# A nanobody against holo-[acyl-carrier-protein] synthase

The starting design is a nanobody modelled against holo-[acyl-carrier-protein] synthase from Nitrobacteraceae. All structures and binding effects described here come from computation, not measurement.

Target sequence: MMVLGHGVDLVDVESIRRWIEDPRDPLVSRCFNAEEITEIGEGSDRVERLAGRFAAKEAVLKALGTGYGAGISFKDVVVRRNAGCPPEVVLRGGAASAAAAMGVIDWKLSISHAGGMSIASAIALGVPPQSAHPAEGPR

Starting nanobody: QVQLVESGGGLVQPGGSLRLSCAASRSLSSFLYMGWYRQAPGKERESVASHIGEDDIEYADSVKGRFTISRDNAKNTVYLQMNSLKPEDTAVYYCTTIDSATLERSWGQGTQVTVSS

The predicted pose of the binder on its target:
């Protein structure tokens, strides 16, 4: 198992605050699925949690090397966080297809907040198709 | 700072068509979001049509089937084709972008579309 990609993204929490303070702007609902919004919930740190999740989505897309094109939606990258657990990545749609094409089978994701910023690091792990020659894998 | 230059607005009869253009001063690939909003007199600004990235396109229900957003990456231009126009489409139409790296939003100055019976 090898590192197939690494992405890092830094997000200004104030930029996210400006998005959510305009109730006529649908960007939160365009970038996050309803279940993600529900999981983030309400509270004084909601904006920071949104910023961290956005940074994570960006970091994953950078690790895939695809950007926003080729049928990849921001909602295709789902970030989940259970209390006391590291954040997890679940890919859907075009992002899942791109990851599969690279040979990605696992992700390591870390999110941190300080000084009005959120940062995320995403590492794609797996076996590249070219180096996945079948001489070695147990089934 | 990105500059957004809109054109194509005007006065049109109900049932008519207009095509709006928004030329950006940078490559369209540098934007997370590019799209069109409108604001009618006495109403709140609303999203009309947009791209997130290249292929994620959404339309407001009120324009679905009548309006088409498209892009020309070589010309750094986004278009809004508006067909079967109705008086309720009368509004100032704004081009807007969000930079993918800085998350800064930019707006054009707007172009008036008036659908008059």
């Amino acid at each position: 198992m090898m590192v197939l990609g690494h992405g890092v993204d830094l997000v200004d929490v104030e930029s996210i605050r400006r998005w959510i303070e305009d109730p006529r702007d649908p960007l939160v609902s365009r970038c996050f699925n309803a279940e993600e919004i529900t999981e983030i919930g309400e509270g004084s740190d909601r904006v920071e949690r949104l910023a961290g999740r956005f940074a994570a989505k960006e970091a994953v897309l950078k690790a895939l090397g695809t950007g926003y094109g080729a049928g990849i939606s921001f909602k295709d990258v789902v970030v989940r966080r259970n209390a006391g657990c590291p954040p997890e990545v679940v890919l859907r749609g075009g992002a899942a297809s791109a990851a599969a094409a690279m040979g990605v089978i696992d992700w390591k994701l870390s999110i941190s907040h300080a000084g009005g910023m959120s940062i995320a690091s995403a590492i794609a792990l797996g076996v590249p198709p070219q180096s996945a020659h079948p001489a070695e894998g147990p089934r | 700072q990105v500059q957004l230059v809109e054109s194509g607005g005007g006065l049109v009869q109900p049932g008519g068509s207009l095509r709006l253009s928004c030329a950006a001063s940078r490559s369209l690939s540098s934007f997370l979001y590019m799209g069109w909003y409108r604001q009618a007199p006495g109403k709140e600004r609303e999203s009309v049509a947009s791209h997130i990235g290249e292929d994620d396109i959404e339309y407001a229900d009120s324009v679905k089937g009548r309006f088409t957003i498209s892009r020309d990456n070589a010309k750094n231009t986004v278009y809004l084709q508006m067909n079967s126009l109705k008086p309720e489409d009368t509004a100032v139409y704004y081009c807007t972008t969000i930079d993918s790296a800085t998350l800064e939003r930019s707006w054009g100055q707007g172009t008036q579309v008036t659908v008059s019976s």

Residues are numbered sequentially along each chain, not by an antibody scheme. The binder's Leu32 (CDR1) and Leu103 (CDR3) rest against the target's helical Trp19 and Phe54. In CDR2, Ser50, Ile52, Asp56 and Glu58 gather around target Arg30, while binder Glu54 and Asp55 hydrogen-bond to the backbone of a target loop at Tyr68 and Gly71.

Each trial edits the best design so far, called the parent sequence. Edited positions always belong to the binder.

## Trial 1

Q: Is changing serine 50 to alanine and leucine 103 to aspartate expected to enhance or reduce affinity?

A: It is expected to reduce it sharply, and the parent sequence stays. The variant cannot be placed reliably. Alanine lacks the hydroxyl that bonded to target Arg30, and aspartate puts a charge where leucine met target Ser15, Trp19 and Phe54. Either could be responsible.

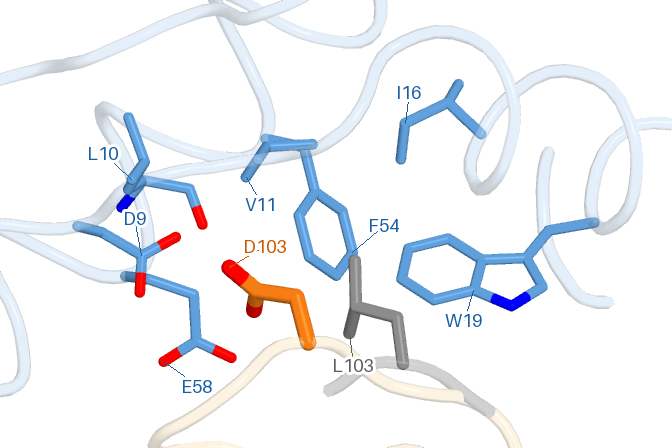
Leucine 103 to aspartate near target Trp19 and Phe54, with the old side chain gray, the new one orange and target residues blue. In every panel, a dashed line is a polar contact in that particular model; the discussion ignores those that don't recur across predictions.

## Trial 2

Q: Does changing leucine 32 to alanine and aspartate 55 to proline reduce predicted affinity?

A: Yes, greatly, so neither edit is kept. No dependable complex emerges. Alanine is probably too short to replace leucine among target Trp19, Phe54, Tyr68 and Phe74. Proline constrains CDR2 and cannot reproduce aspartate's hydrogen bond to target Gly71.

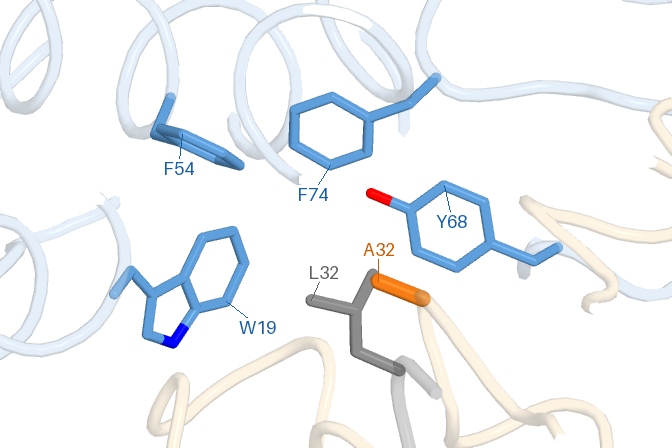
Leucine 32 to alanine among target Trp19, Phe54, Tyr68 and Phe74.

## Trial 3

Q: How do leucine 32 to glycine, isoleucine 52 to leucine and arginine 105 to asparagine affect predicted recognition?

A: Recognition suffers badly, and the parent sequence stands. The binding position becomes uncertain. Glycine leaves the target's aromatic cluster without its leucine partner, position 52 changes shape beside target Arg30, and asparagine cannot keep the salt bridge to target Asp25.

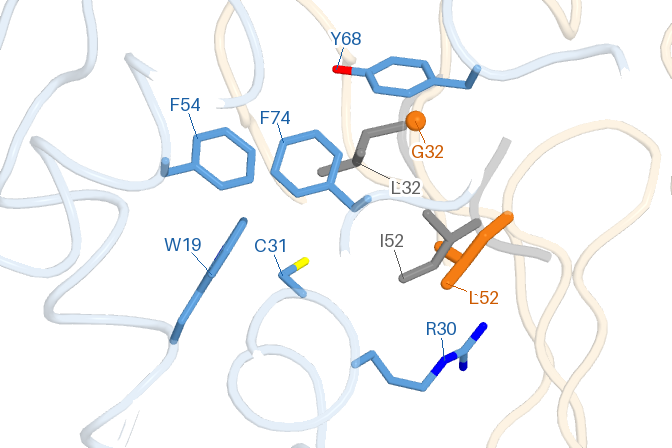
Isoleucine 52 to leucine and leucine 32 to glycine, overlaid on the parent's pose near target Trp19, Arg30 and Phe54.

## Trial 4

Q: Should histidine 51 to glutamine with glutamate 54 to glycine enhance or reduce predicted affinity?

A: They should enhance it, and this becomes the parent sequence. Position 51 only grazes target Arg30 either way. The backbone hydrogen bond at position 54 moves from target Tyr68 to Ile72, perhaps helped by glycine's flexibility. Binder Tyr33 gains a hydrogen bond to target Asp25, while binder Arg105 loses its salt bridge there.

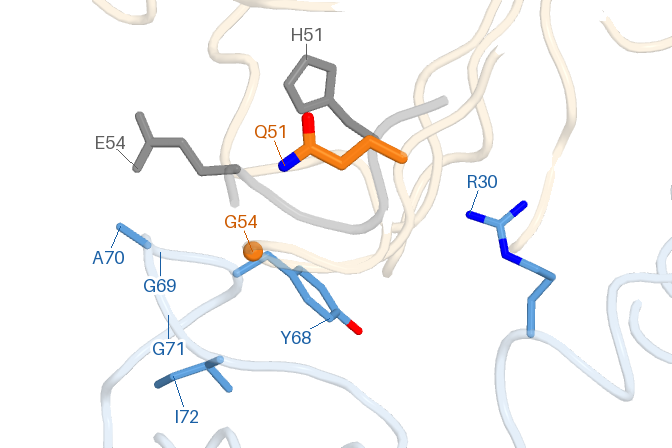
Glutamate 54 to glycine and histidine 51 to glutamine near target Arg30, Tyr68 and Ile72.

## Trial 5

Q: Does changing aspartate 55 to glycine and glutamate 58 to tyrosine lower predicted affinity?

A: No, it stays about the same, and the parent sequence is retained. Position 55 gives up its contact with target Gly71. Tyrosine still lies against target Arg30 but cannot form glutamate's salt bridge, which suggests that this bridge is dispensable.

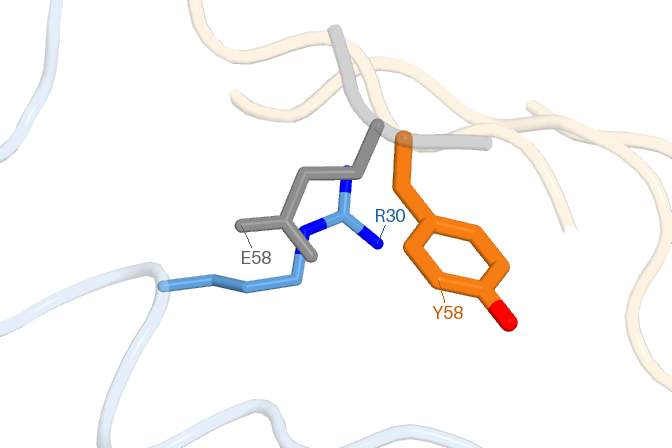
Glutamate 58 to tyrosine beside target Arg30.

## Trial 6

Q: What happens to modelled recognition with glycine 54 to threonine, aspartate 56 to tyrosine and leucine 103 to tyrosine?

A: It suffers severely, and the edits are dropped. The model finds no trustworthy arrangement. Threonine restricts a backbone that bonded to target Ile72, and Tyr56 cannot form a salt bridge with target Arg30. Tyr103 may be too bulky for leucine's place against target Ser15, Ile16 and Phe54.

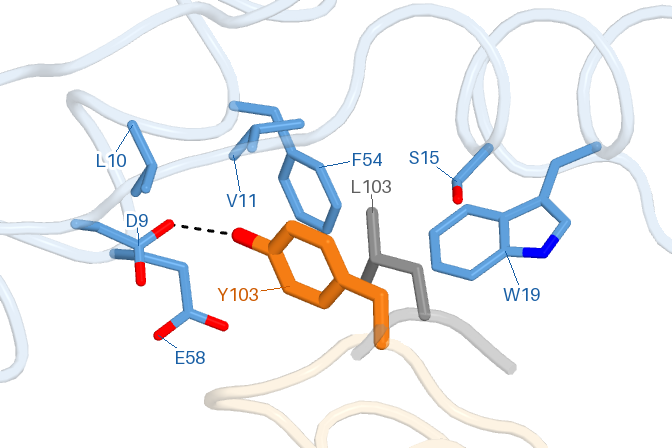
Leucine 103 to tyrosine near target Ser15, Trp19 and Phe54.

## Trial 7

Q: Are glycine 53 to arginine and glutamate 58 to arginine expected to be affinity-enhancing or affinity-reducing?

A: They are expected to be enhancing, and both enter the parent sequence. Glycine hardly reached the target, whereas Arg53 lays its long side chain against target Leu61, Tyr68 and Phe74, plausibly filling unused space. Arg58 trades the salt bridge for simple contact with target Pro26 and Arg30. Binder Ser50 also gains a bond to target Asp25, and binder Ile52 reaches target Phe74.

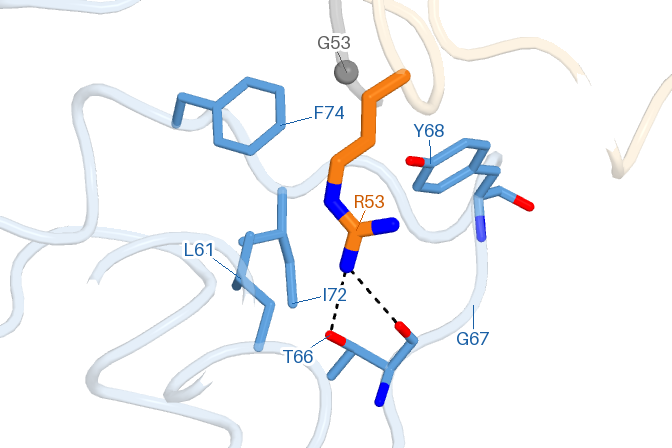
Glycine 53 to arginine near target Leu61, Tyr68 and Phe74.

## Trial 8

Q: Do tyrosine 33 to alanine, aspartate 56 to lysine and serine 100 to arginine reduce predicted affinity?

A: Yes, by a wide margin, so the parent sequence holds. Alanine loses tyrosine's hydrogen bond to target Asp25 and its contact with Leu27. Lysine brings positive charge toward target Arg30, and both of aspartate's bonds there disappear. Arg100 gains a salt bridge to the target's Glu58, apparently too little to compensate.

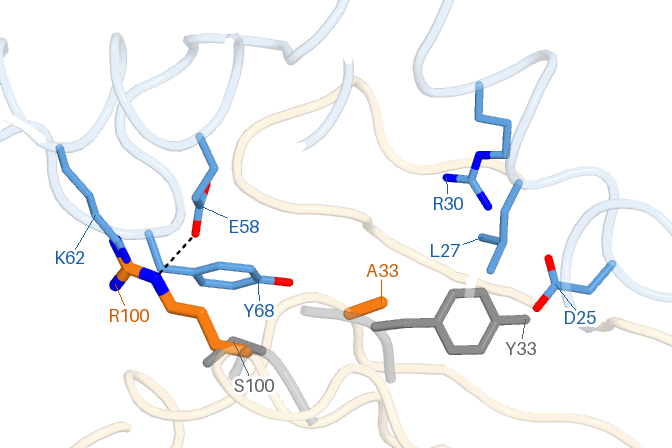
Serine 100 to arginine and tyrosine 33 to alanine near target Asp25, Leu27 and Glu58.

## Trial 9

Q: What effect do leucine 32 to serine and glutamine 51 to leucine have on predicted recognition?

A: Recognition is much poorer, and both are discarded. Small, polar serine only skims the surface where leucine fitted against target Trp19, Phe54 and Phe74. Leu51 and binder Met34 pick up contact with target Tyr68, but this seems a poor exchange.

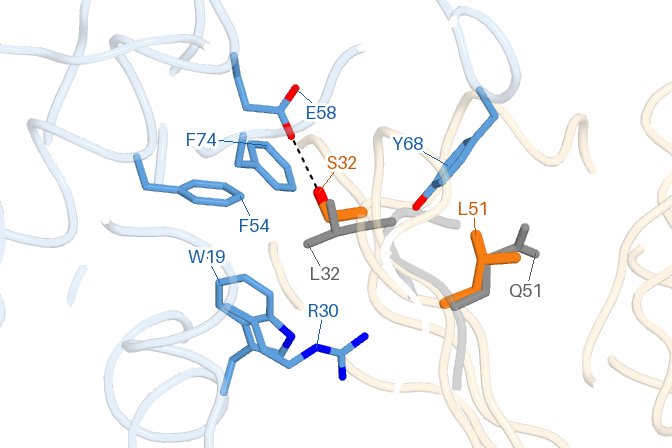
Leucine 32 to serine and glutamine 51 to leucine near target Trp19, Phe54, Tyr68 and Phe74.

## Trial 10

Q: Is the combination of methionine 34 to isoleucine, glutamine 51 to glycine and glycine 54 to leucine expected to enhance or reduce affinity?

A: It is expected to enhance it, and all three join the parent sequence. Positions 34 and 51 make little or no target contact before or after. Leu54 now leans on target Tyr68, a suitable nonpolar partner. Binder Arg53 adds hydrogen bonds to the target backbone at Gly67 and Ile72, and binder Asp55 adds one at Gly69. A better seating on this loop may outweigh the salt bridge lost between binder Asp56 and target Arg30.

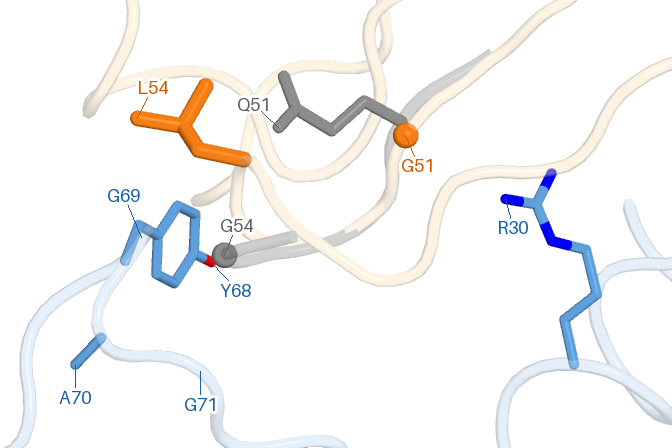
Glycine 54 to leucine and glutamine 51 to glycine near target Arg30, Tyr68 and Gly69.

## Trial 11

Q: Do aspartate 55 to tyrosine, aspartate 56 to serine and arginine 58 to glutamate weaken predicted binding?

A: Yes, substantially, and the parent sequence is unchanged. Tyr55 meets target Tyr68, Ile72 and Phe74 but forfeits aspartate's hydrogen bonds to the backbone of Gly69, Ala70 and Gly71. Ser56 loses the bond to target Ser73. Glutamate pairs with target Arg30 where arginine paired with Asp25, and binder Tyr33 also lets go of Asp25. The lost polar network is a likely cause.

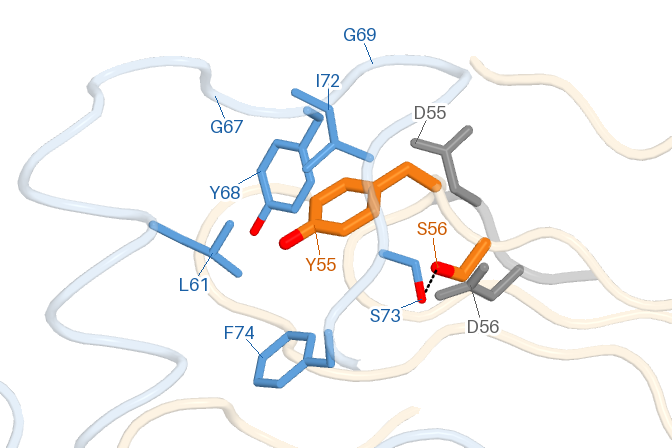
Aspartate 55 to tyrosine and aspartate 56 to serine near target Tyr68, Gly69, Ser73 and Phe74.

## Trial 12

Q: How does modelled recognition respond to tyrosine 33 to glutamate and isoleucine 57 to leucine?

A: It suffers, so neither is adopted. Glu33 forms a salt bridge with target Arg30, but sits near the like charge of target Asp25 and loses tyrosine's contacts with Asp25 and Leu27. Position 57 remains peripheral, making position 33 the likelier cause.

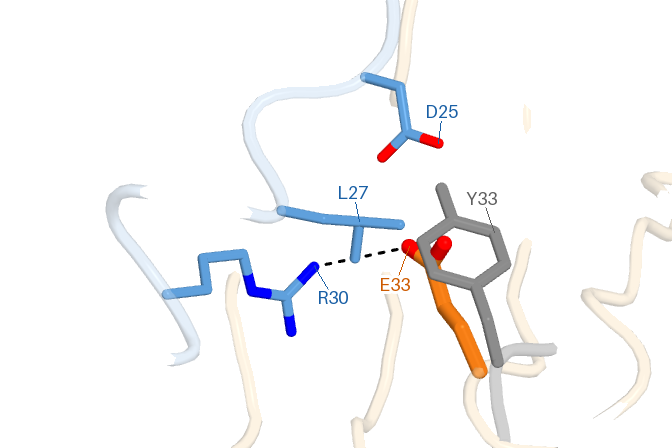
Tyrosine 33 to glutamate near target Asp25, Leu27 and Arg30.

## Trial 13

Q: Are serine 50 to asparagine, isoleucine 52 to valine and leucine 54 to valine expected to raise or lower affinity?

A: They are expected to lower it steeply, and the parent sequence remains. Asn50 still bonds to target Arg30 but loses serine's link to Asp25. Both valines keep their predecessors' partners, while binder Arg53 loses bonds to the target backbone at Thr66 and Gly67. These modest changes only partly explain so large a drop.

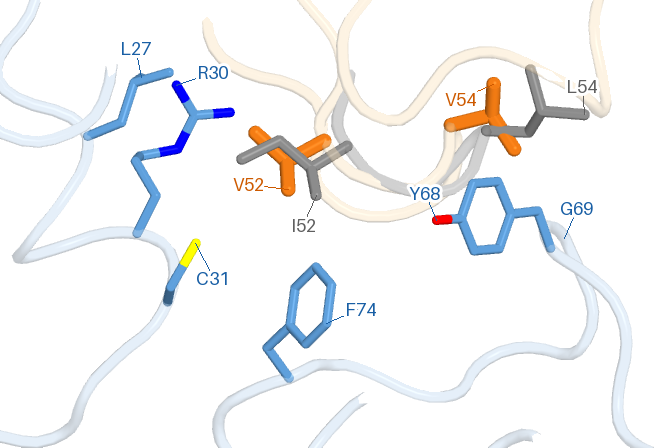
Isoleucine 52 to valine and leucine 54 to valine near target Arg30, Tyr68 and Phe74.

## Trial 14

Q: Does changing leucine 32 to tyrosine and serine 50 to aspartate reduce predicted affinity?

A: Yes, it does, and the edits are set aside. Tyr32 keeps leucine's aromatic partners and adds target Cys31. Asp50 forms a salt bridge with target Arg30, but both it and binder Tyr33 lose their bonds to target Asp25. An acid may be unwelcome so near that carboxylate.

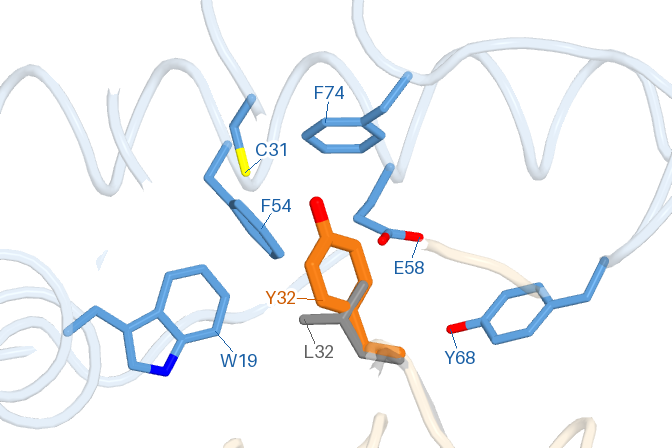
Leucine 32 to tyrosine near target Trp19, Cys31, Phe54 and Phe74.

## Trial 15

Q: What do glycine 51 to aspartate and isoleucine 98 to tyrosine do to predicted recognition?

A: Recognition falls a long way, leaving the parent sequence in place. Asp51 remains marginal. Tyr98 sits against target Trp19 and Leu27, which isoleucine only brushed, and bonds to target Asp22. However, binder Leu32 and Ile52 both lose target Phe74, and binder Ser50 loses target Asp25, suggesting that the binder shifts out of its closer fit.

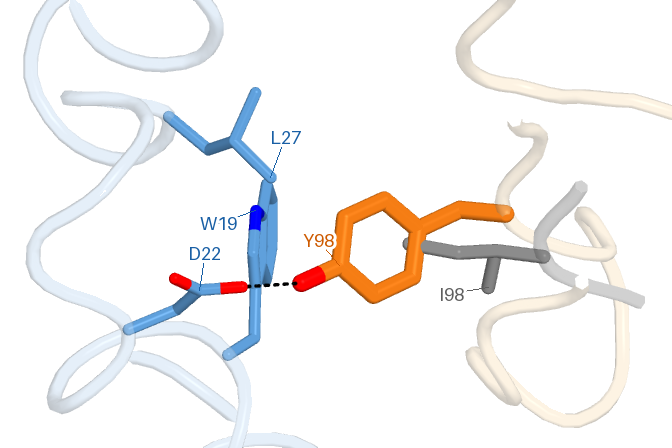
Isoleucine 98 to tyrosine near target Trp19, Asp22 and Leu27.

## Trial 16

Q: Are leucine 32 to phenylalanine and arginine 53 to tyrosine expected to enhance or reduce affinity?

A: They are expected to reduce it, and neither is carried forward. Phe32 keeps leucine's contacts and adds target Cys31. Tyr53 retains target Tyr68 and Phe74, but arginine's salt bridge to target Glu58 becomes a hydrogen bond, and its bonds to the loop backbone vanish. A ring probably cannot replace arginine's several hydrogen-bond donors.

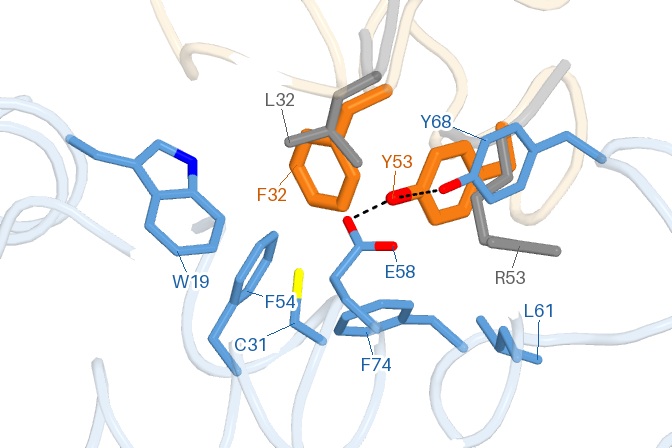
Arginine 53 to tyrosine and leucine 32 to phenylalanine near target Trp19, Glu58, Tyr68 and Phe74.

## Trial 17

Q: Do isoleucine 52 to glutamine, isoleucine 98 to valine and serine 100 to glutamine reduce predicted affinity?

A: Yes, heavily, and the parent sequence is kept. The variant has no credible docked position. Gln52 puts a polar amide where isoleucine met target Arg30 and Phe74, and Gln100 needs more room than serine beside target Tyr68. Position 98 had little contact to lose, though no edit can be singled out.

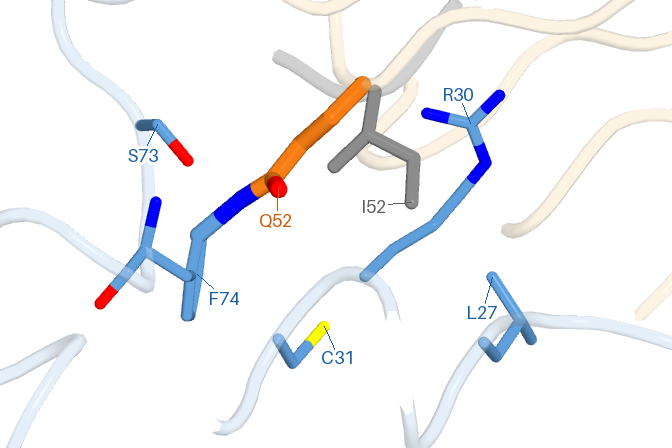
Isoleucine 52 to glutamine near target Arg30 and Phe74.

## What the target wants

The best design comes from trial 10. Its interface is confidently modelled, and it is predicted to bind far better than the start. It carries methionine 34 to isoleucine, histidine 51 to glycine, glycine 53 to arginine, glutamate 54 to leucine and glutamate 58 to arginine.

Final nanobody: QVQLVESGGGLVQPGGSLRLSCAASRSLSSFLYIGWYRQAPGKERESVASGIRLDDIRYADSVKGRFTISRDNAKNTVYLQMNSLKPEDTAVYYCTTIDSATLERSWGQGTQVTVSS

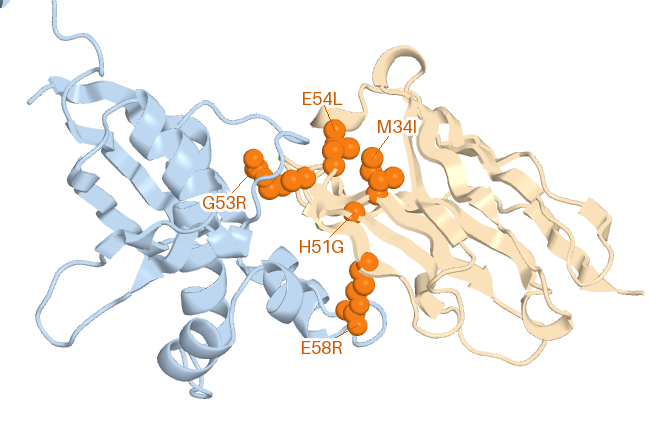
The final complex, with the target pale blue, the binder pale orange and side chains that differ from the start as orange spheres.

Every trial combines edits, so preferences at single positions are inferences. Against target Trp19, Phe54 and Phe74, the predictions favor medium-sized aliphatic side chains: binder Leu32, Ile52 and Leu103. Every variant that shrinks, enlarges or adds polarity to these fares worse.

Along the target loop from Thr66 to Ser73, they favor binder Arg53, which combines nonpolar contact, backbone hydrogen bonds and a salt bridge to target Glu58. Beside it, binder Leu54 covers target Tyr68, and binder Asp55 and Asp56 supply further hydrogen bonds.

Around target Asp25 and Arg30, they favor the neutral hydroxyls of binder Tyr33 and Ser50, with arginine at binder position 58. Avoid adding acids here just to pair with Arg30, since each such variant loses bonds to Asp25 and is predicted to bind less well. Likewise, avoid larger side chains whose new contacts come at the expense of the existing fit.